The target is a LysR family transcriptional regulator from Paenibacillaceae, possibly a single domain of it.

Target sequence: MNLDNLTSFLTAAELKSMAKASEKLHLTHPALSKQIRKLETYYGTELLTRNSSGVQLTAAGKGLIQPTASCSC

Starting nanobody, numbered sequentially along the chain: QVQLQESGGGLVQAGGSLRLTCALSERDSGLIMLGWFRQPPGKEREFVASLFVRAGSIHYTDSVKGRFTISRDNAENTLYLQMNSLKTEDTAVYYCAALASYRDGDYRPTGYWGQGTQVTVSS

Here is the predicted structure of the unmutated complex.
């Protein structure tokens, strides 16, 4: 786990798109996915999912980077 | 932009304790994560502990769980690492690290590092 792995995860999560994140970071899709997977392996859980709506944080991903208040808006 | 300065390193016997301090030059200016990394002799820099600013979530590498405690003093803009029950394998240069992004319309998390402080644990 290193700062580059975190940067890749945070960028993909912020942009909600692997394609936009890979372009911004000047990485290929496989390279970006590998960096995010390294971070997920380190934390022992998935932090992002991809679906028809794009990239989303998992509950674990939200717990890692977002405020913990149950009704925080 | 943010500048980091570590202190508190030194020589300590196994079983002893040290507290590392990291002074940050900038307050709350886009900080995402604060953390500690270490570089053992002849090895690559490795993760030790992290604190995510917004969530307050804290994580440790397995080898230091239960022995090291990361904490932050927002008022003093300072990050700490309390290291207890030190072992000879904890010998390394310890680095304070920050991940930050400015909000001027361009989300760009960038890593910032201190100069490092030597911790030597003797048996």
């Amino acid at each position: 786990m290193n700062l580059d792995n975190l940067t890749s995860f945070l960028t993909a999560a912020e942009l909600k798109s692997m394609a936009k994140a890979s372009e911004k970071l000047h990485l290929t899709h496989p390279a970006l996915s590998k960096q995010i997977r390294k971070l997920e392996t380190y934390y022992g859980t998935e932090l992002l999912t991809r679906n028809s709506s794009g990239v989303q944080l998992t509950a674990a991903g939200k717990g890692l980077i977002q405020p913990t208040a149950s009704c925080s808006c | 932009q943010v500048q980091l300065q570590e202190s508190g390193g030194g020589l300590v016997q196994a079983g002893g304790s040290l507290r590392l301090t990291c002074a940050l030059s900038e307050r709350d200016s886009g900080l995402i994560m604060l953390g500690w990394f270490r570089q053992p002799p002849g090895k690559e820099r490795e993760f030790v502990a992290s604190l995510f600013v917004r969530a307050g979530s804290i994580h440790y590498t397995d080898s230091v769980k239960g022995r090291f405690t990361i904490s932050r003093d927002n008022a003093e803009n300072t990050l700490y690492l309390q290291m207890n029950s030190l072992k000879t394998e904890d010998t390394a240069v310890y680095y304070c690290a920050a991940l930050a992004s400015y909000r001027d319309g361009d989300y760009r998390p960038t890593g910032y590092w201190g100069q490092g402080t030597q911790v030597t644990v003797s048996s």

Every structure and effect reported here comes from computational prediction rather than measurement.

The first mutant combines Phe52Glu and Arg54Ile in the binder's CDR2, where Phe52 rests against target Leu6, Leu64 and Ile65, and Arg54 against Pro67. In silico, its affinity falls far below that of the incumbent, the best design so far. No reliable pose emerges. Burying a carboxylate among hydrophobic side chains is probably costly, although either mutation could be responsible.

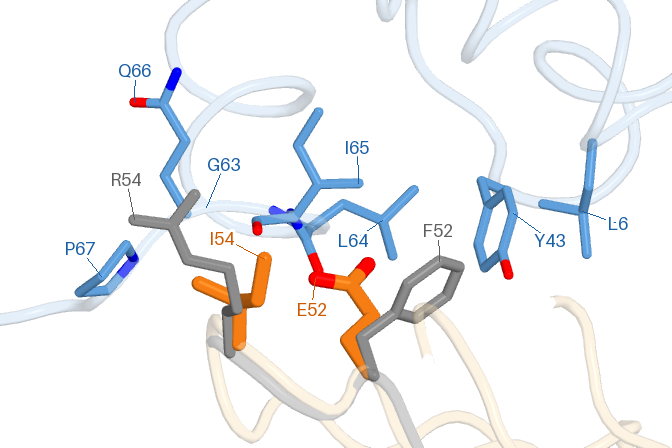
Phe52Glu and Arg54Ile overlaid on the incumbent's pose near target Leu6, Leu64 and Pro67, with old side chains gray, new ones orange and target residues blue. The close-ups each come from a single predicted structure, whose polar contacts are dashed; the text counts only contacts that most of the models share.

Ile32Trp replaces a CDR1 residue that touches target Leu10. This form is predicted to perform much worse than the incumbent. Tryptophan still reaches Leu10, but contacts with target Gln66, Leu64 and Lys24 are lost elsewhere, suggesting that its bulk shifts the binder.

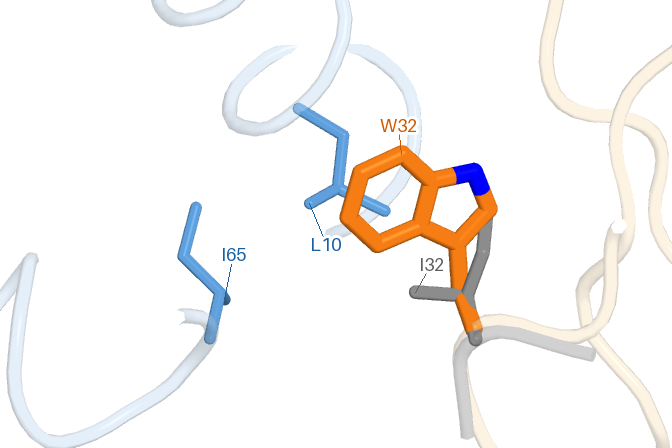
Ile32Trp with target Leu10 and Ile65.

Leu99, in CDR3, also lies against target Leu10. If Leu99His were made, binding would probably be severely compromised. The complex cannot be modelled with confidence, perhaps because a polar ring substitutes poorly for leucine on a hydrophobic helix face.

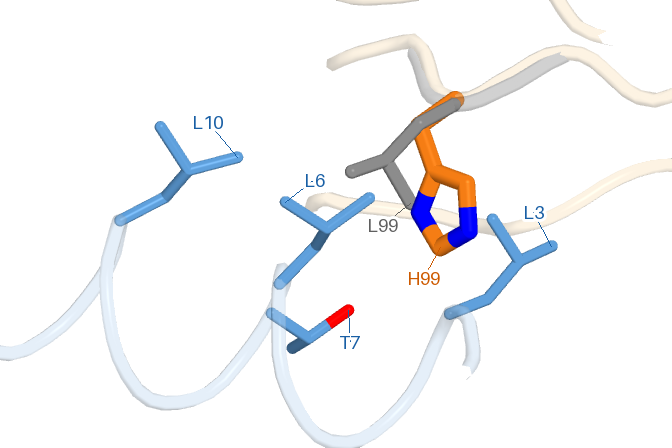
Leu99His overlaid on the incumbent's pose, with target Leu3, Leu6, Thr7 and Leu10.

Arg54Phe and Arg108Lys alter the binder's contact with target Pro67 and a CDR3 arginine close to the like-charged target Lys24. Computed affinity declines relative to the incumbent. Phe54 keeps the proline contact, while Lys108 has no stable partner. Neither change clearly explains the decline.

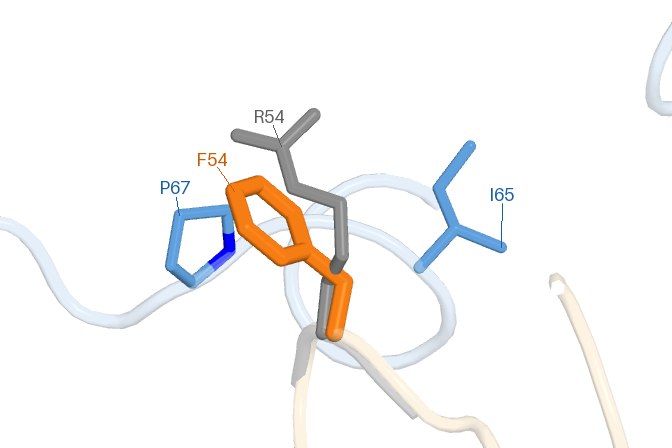
Arg54Phe with target Ile65 and Pro67.

Phe52Trp enlarges the ring against target Leu6, Leu64 and Ile65, while Asp106Ile replaces the CDR3 residue salt-bridged to target Lys24. In the model, this form performs far worse than the incumbent. Trp52 trades Ile65 for contact and a hydrogen bond with target Tyr43, Ile106 finds no partner, and binder Ser57 loses its hydrogen bond. Crowding and the missing salt bridge may both contribute.

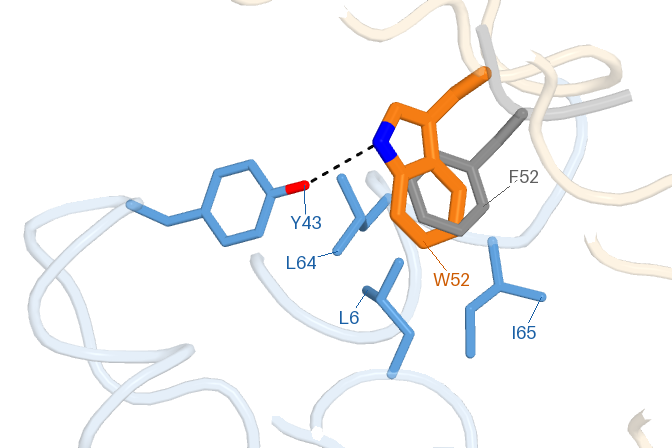
Phe52Trp with target Leu6, Tyr43, Leu64 and Ile65.

Ser50, in CDR2, only grazes target Tyr43. With Ser50Leu, binding would probably be badly impaired. Leucine reaches target Met1, but binder Phe37 loses Leu3, Ser57 lies less closely against Leu64, and Tyr107 loses its hydrogen bond to Lys24. The larger side chain seems to displace more than it adds.

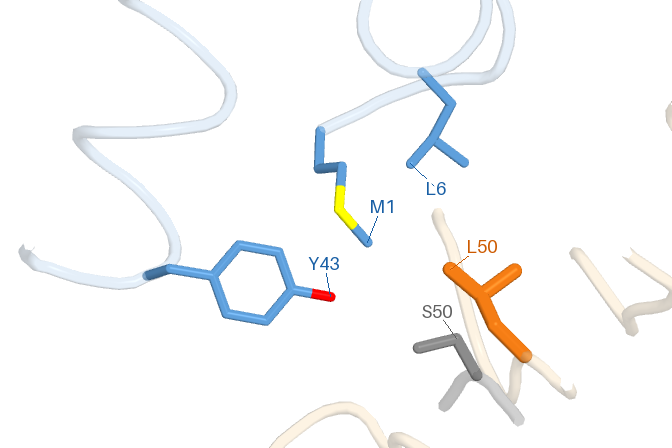
Ser50Leu with target Met1, Leu6 and Tyr43.

Ile32Phe and Arg54Tyr put aromatic rings at the binder's contacts with target Leu10 and Pro67. Predicted affinity drops far below the incumbent's, and the pose becomes uncertain. This fits the earlier mutants with rings at these positions, without showing which mutation matters more.

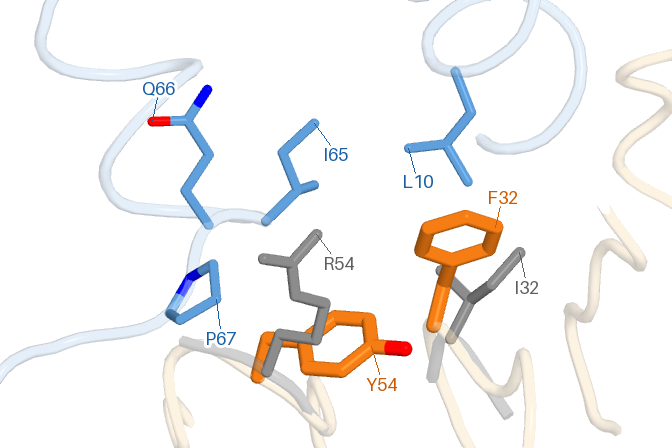
Ile32Phe and Arg54Tyr with target Leu10, Ile65, Gln66 and Pro67.

Ser57Arg changes a CDR2 residue that touches target Leu64 and hydrogen-bonds to its backbone, and Asp106Gly changes the partner of target Lys24. This form is expected to perform worse than the incumbent. Arg57 stays against Leu64 but bonds to the Gly63 backbone, and Gly106 makes no lasting contact. The lost salt bridge or a more flexible CDR3 might be the cause.

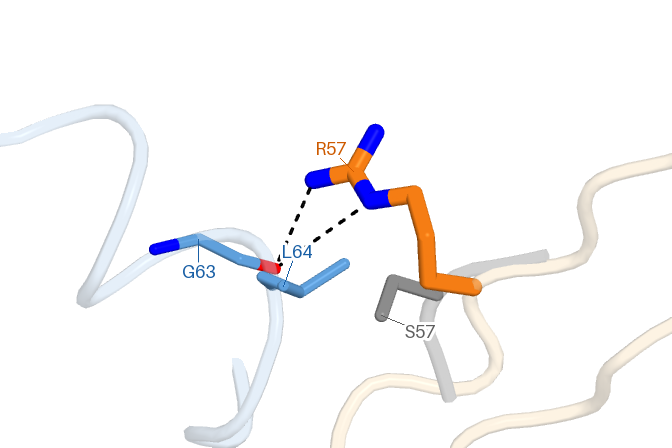
Ser57Arg with target Gly63 and Leu64.

Arg54Trp alters only the binder residue beside target Pro67. It would probably weaken binding greatly. Tryptophan retains the proline contact, so the contacts offer no explanation, but this single mutation shows that position 54 is sensitive in its own right.

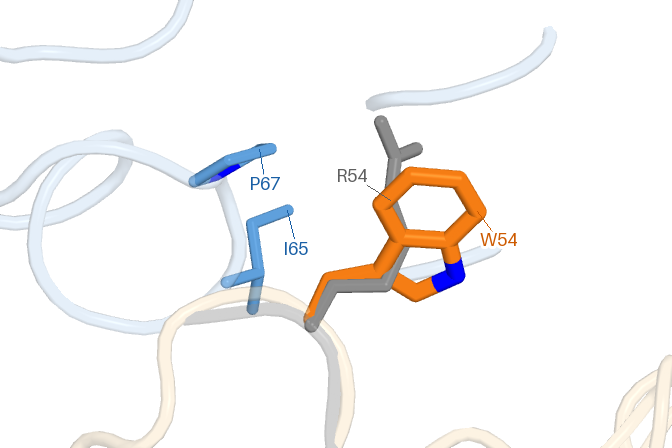
Arg54Trp with target Ile65 and Pro67.

Leu99Gly removes the binder side chain lying against target Leu10. In silico, affinity declines steeply relative to the incumbent, and no dependable pose is found. Together with Leu99His, this suggests that the site needs a well-fitting nonpolar side chain.

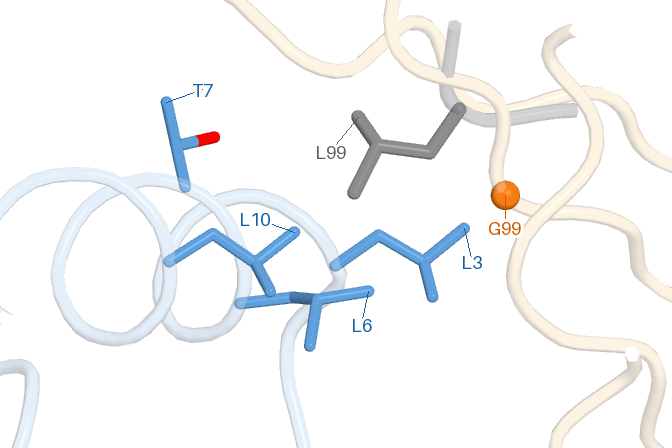
Leu99Gly with target Leu3, Leu6, Thr7 and Leu10.

Tyr107Asn replaces a CDR3 residue that covers target Leu10 and Glu14 and forms a backbone hydrogen bond with Lys24. This form is predicted to perform worse than the incumbent. Asparagine merely brushes Glu14 and Lys24. Neighbouring binder residues gain contacts with target Lys24, Leu25 and Thr7, but these apparently cannot replace the ring's broad surface.

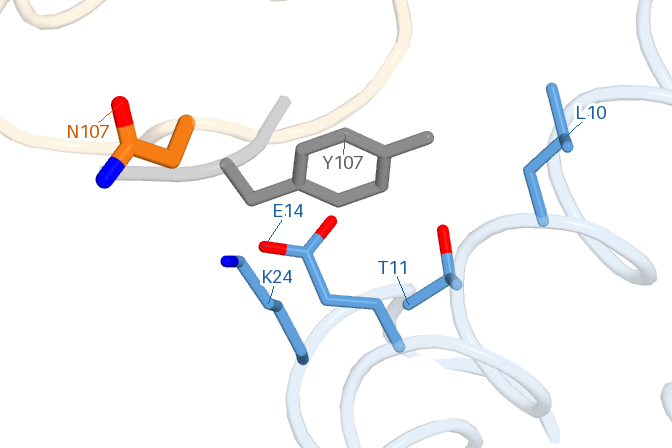
Tyr107Asn with target Leu10, Thr11, Glu14 and Lys24.

Ala98Ser and Gly111Glu change two CDR3 residues in marginal contact with target Leu3. If both were made, binding would probably be heavily compromised. Ser98 remains marginal, while Glu111 lies against Leu3 and brings its charge near target Asp4. Repulsion is plausible, although the serine may share the responsibility.

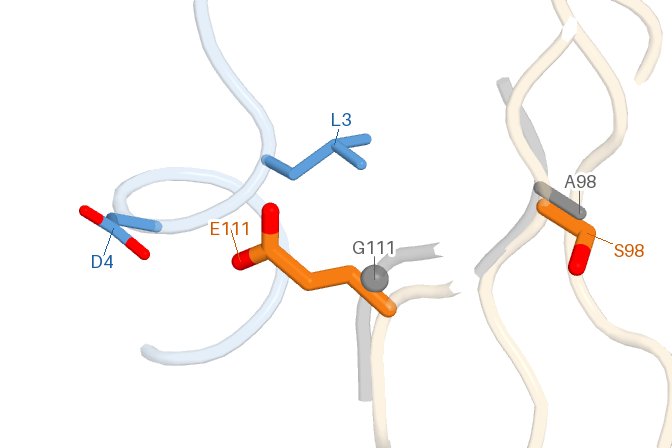
Ala98Ser and Gly111Glu with target Leu3 and Asp4.

Pro109Val replaces the CDR3 residue against target Thr7 and Leu10, and Gly111Asp the glycine that skims Leu3. Computed affinity improves over the incumbent, and both mutations are carried forward. Val109 keeps both contacts, while Asp111 stays peripheral, perhaps too short to approach target Asp4 as glutamate does. Binder Met33, Phe52 and Arg103 gain target Leu6, Tyr43 and Glu14, respectively, although Ala55 loosens and Ser57 loses its hydrogen bond. The binder may settle differently, but neither mutation can be credited alone.

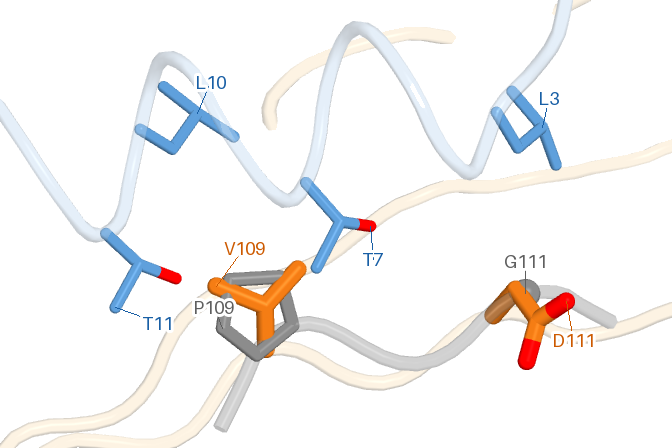
Pro109Val and Gly111Asp with target Leu3, Thr7, Leu10 and Thr11.

In this new incumbent, Ala98Ser is paired with Tyr107Asn. The alanine hardly meets target Leu3, whereas the tyrosine spans Leu10, Thr11 and Glu14 and bonds to Lys24. This form performs far worse in the model. Neither new residue makes a firm contact, and binder Arg103 loses Glu14, although Ser101 gains a hydrogen bond there. Losing the ring probably contributes again.

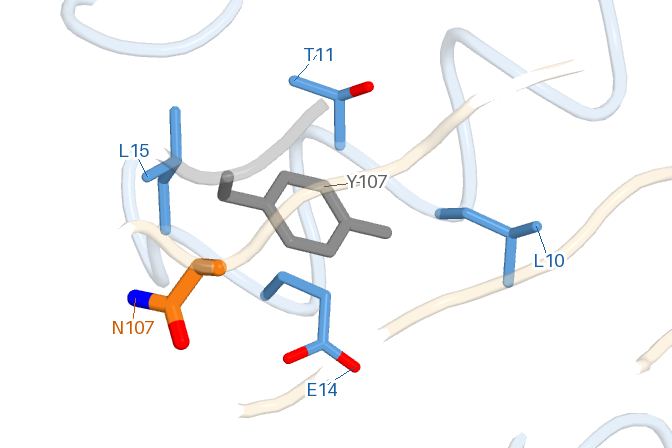
Tyr107Asn with target Leu10, Thr11, Glu14 and Leu15.

Asp106Glu lengthens a binder side chain that now only just reaches target Lys24. Binding would probably be essentially unchanged, so the incumbent stands. Glutamate restores the salt bridge, but such pairs often gain little once the cost of shedding water is paid.

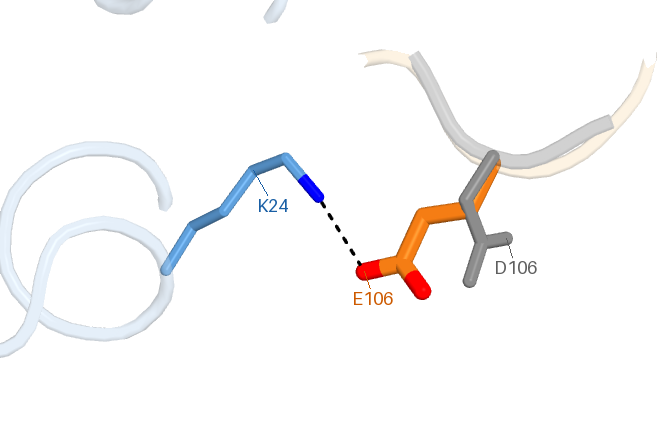
Asp106Glu with target Lys24.

Ala55Ser adds a hydroxyl to a CDR2 residue lying loosely beside target Gly63 through Gln66 and Thr68. In silico, affinity improves over the incumbent, and the mutation is kept. Ser55 hydrogen-bonds to the backbone of target Leu64, as Ser57 does in the starting design. A small polar group likely anchors the loop here without crowding it.

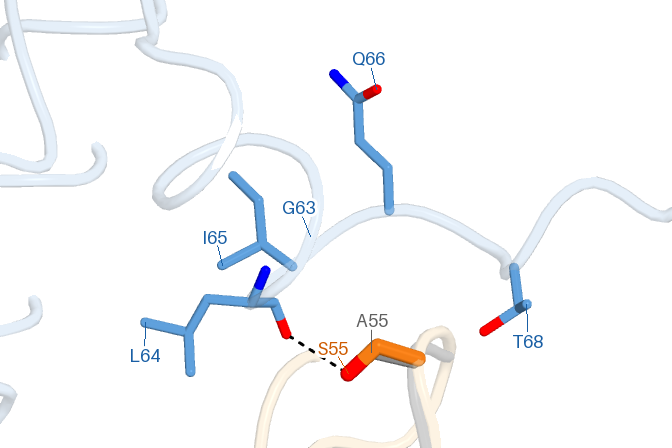
Ala55Ser with target Gly63, Leu64, Ile65, Gln66 and Thr68.

Met33Val shortens the CDR1 residue touching target Leu6, and Arg54Met replaces the arginine now against Gln66 and Pro67. This form is predicted to perform much worse than the incumbent, with no trustworthy pose. Valine may fall short of Leu6, or the loss of arginine may dominate.

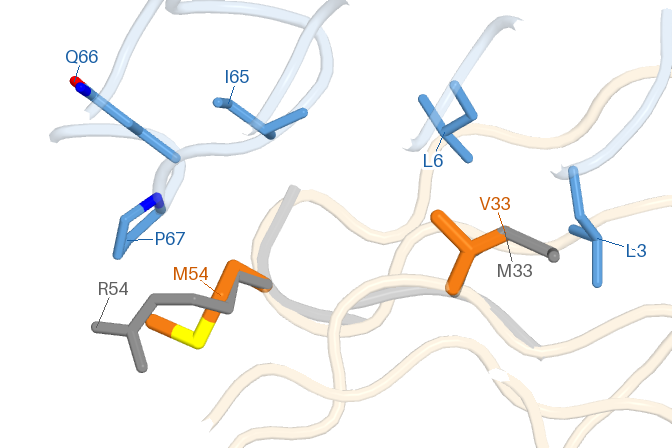
Met33Val and Arg54Met overlaid on the incumbent's pose near target Leu6, Gln66 and Pro67.

Ser55Ile replaces the binder serine bonded to the target's Leu64 backbone. Binding would probably be severely weakened, and the model settles on no convincing pose. Since alanine also lacks the hydroxyl yet is accommodated, isoleucine's branched bulk is probably part of the problem.

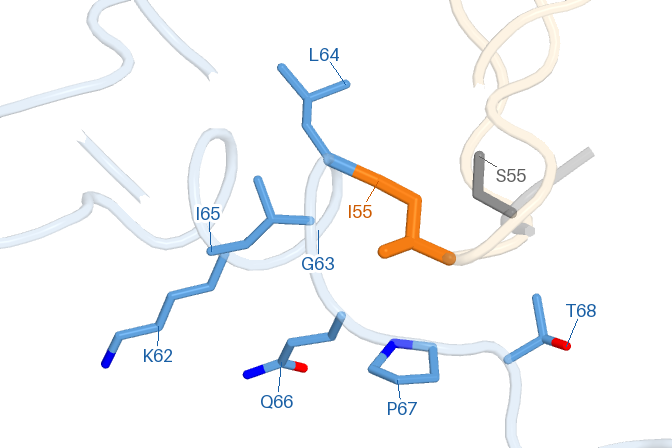
Ser55Ile overlaid on the incumbent's pose, with target Lys62 through Thr68.

The best design overall carries Ala55Ser, Pro109Val and Gly111Asp. It is predicted to bind far better than the starting nanobody, with a confidently modelled interface.

Final sequence: QVQLQESGGGLVQAGGSLRLTCALSERDSGLIMLGWFRQPPGKEREFVASLFVRSGSIHYTDSVKGRFTISRDNAENTLYLQMNSLKTEDTAVYYCAALASYRDGDYRVTDYWGQGTQVTVSS

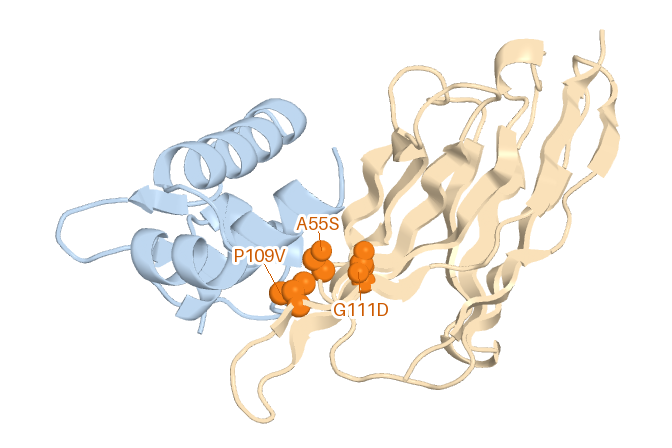
The final complex, with the target pale blue, the binder pale orange and side chains that differ from the start as orange spheres.

The predictions favor a binder that covers the target's hydrophobic helical surfaces with closely fitted side chains. Binder Ile32, Met33, Leu99 and Val109 supply aliphatic contacts around target Leu6 and Leu10, while framework Phe37 and Trp113 cover Leu3, and Phe47 meets Met1 and Tyr42. Phe52 spans target Leu6, Tyr43, Leu64 and Ile65, assisted by His59. Position 107 favors tyrosine's broad ring across target Leu10, Thr11 and Glu14.

Among the polar residues, the predictions favor a small hydrogen-bond donor at binder position 55 and arginine at 54, beside target Gln66 and Pro67. Binder Arg103 forms a salt bridge with target Glu14, whereas restoring one to Lys24 brings no clear gain. The models argue against extra bulk at binder positions 32, 50 and 55, hydrophobic replacements at 54, and glycine or histidine at 99. Less certainly, since these mutations come only in pairs, they disfavor a charged or larger residue at 52 and a long acidic side chain near target Asp4.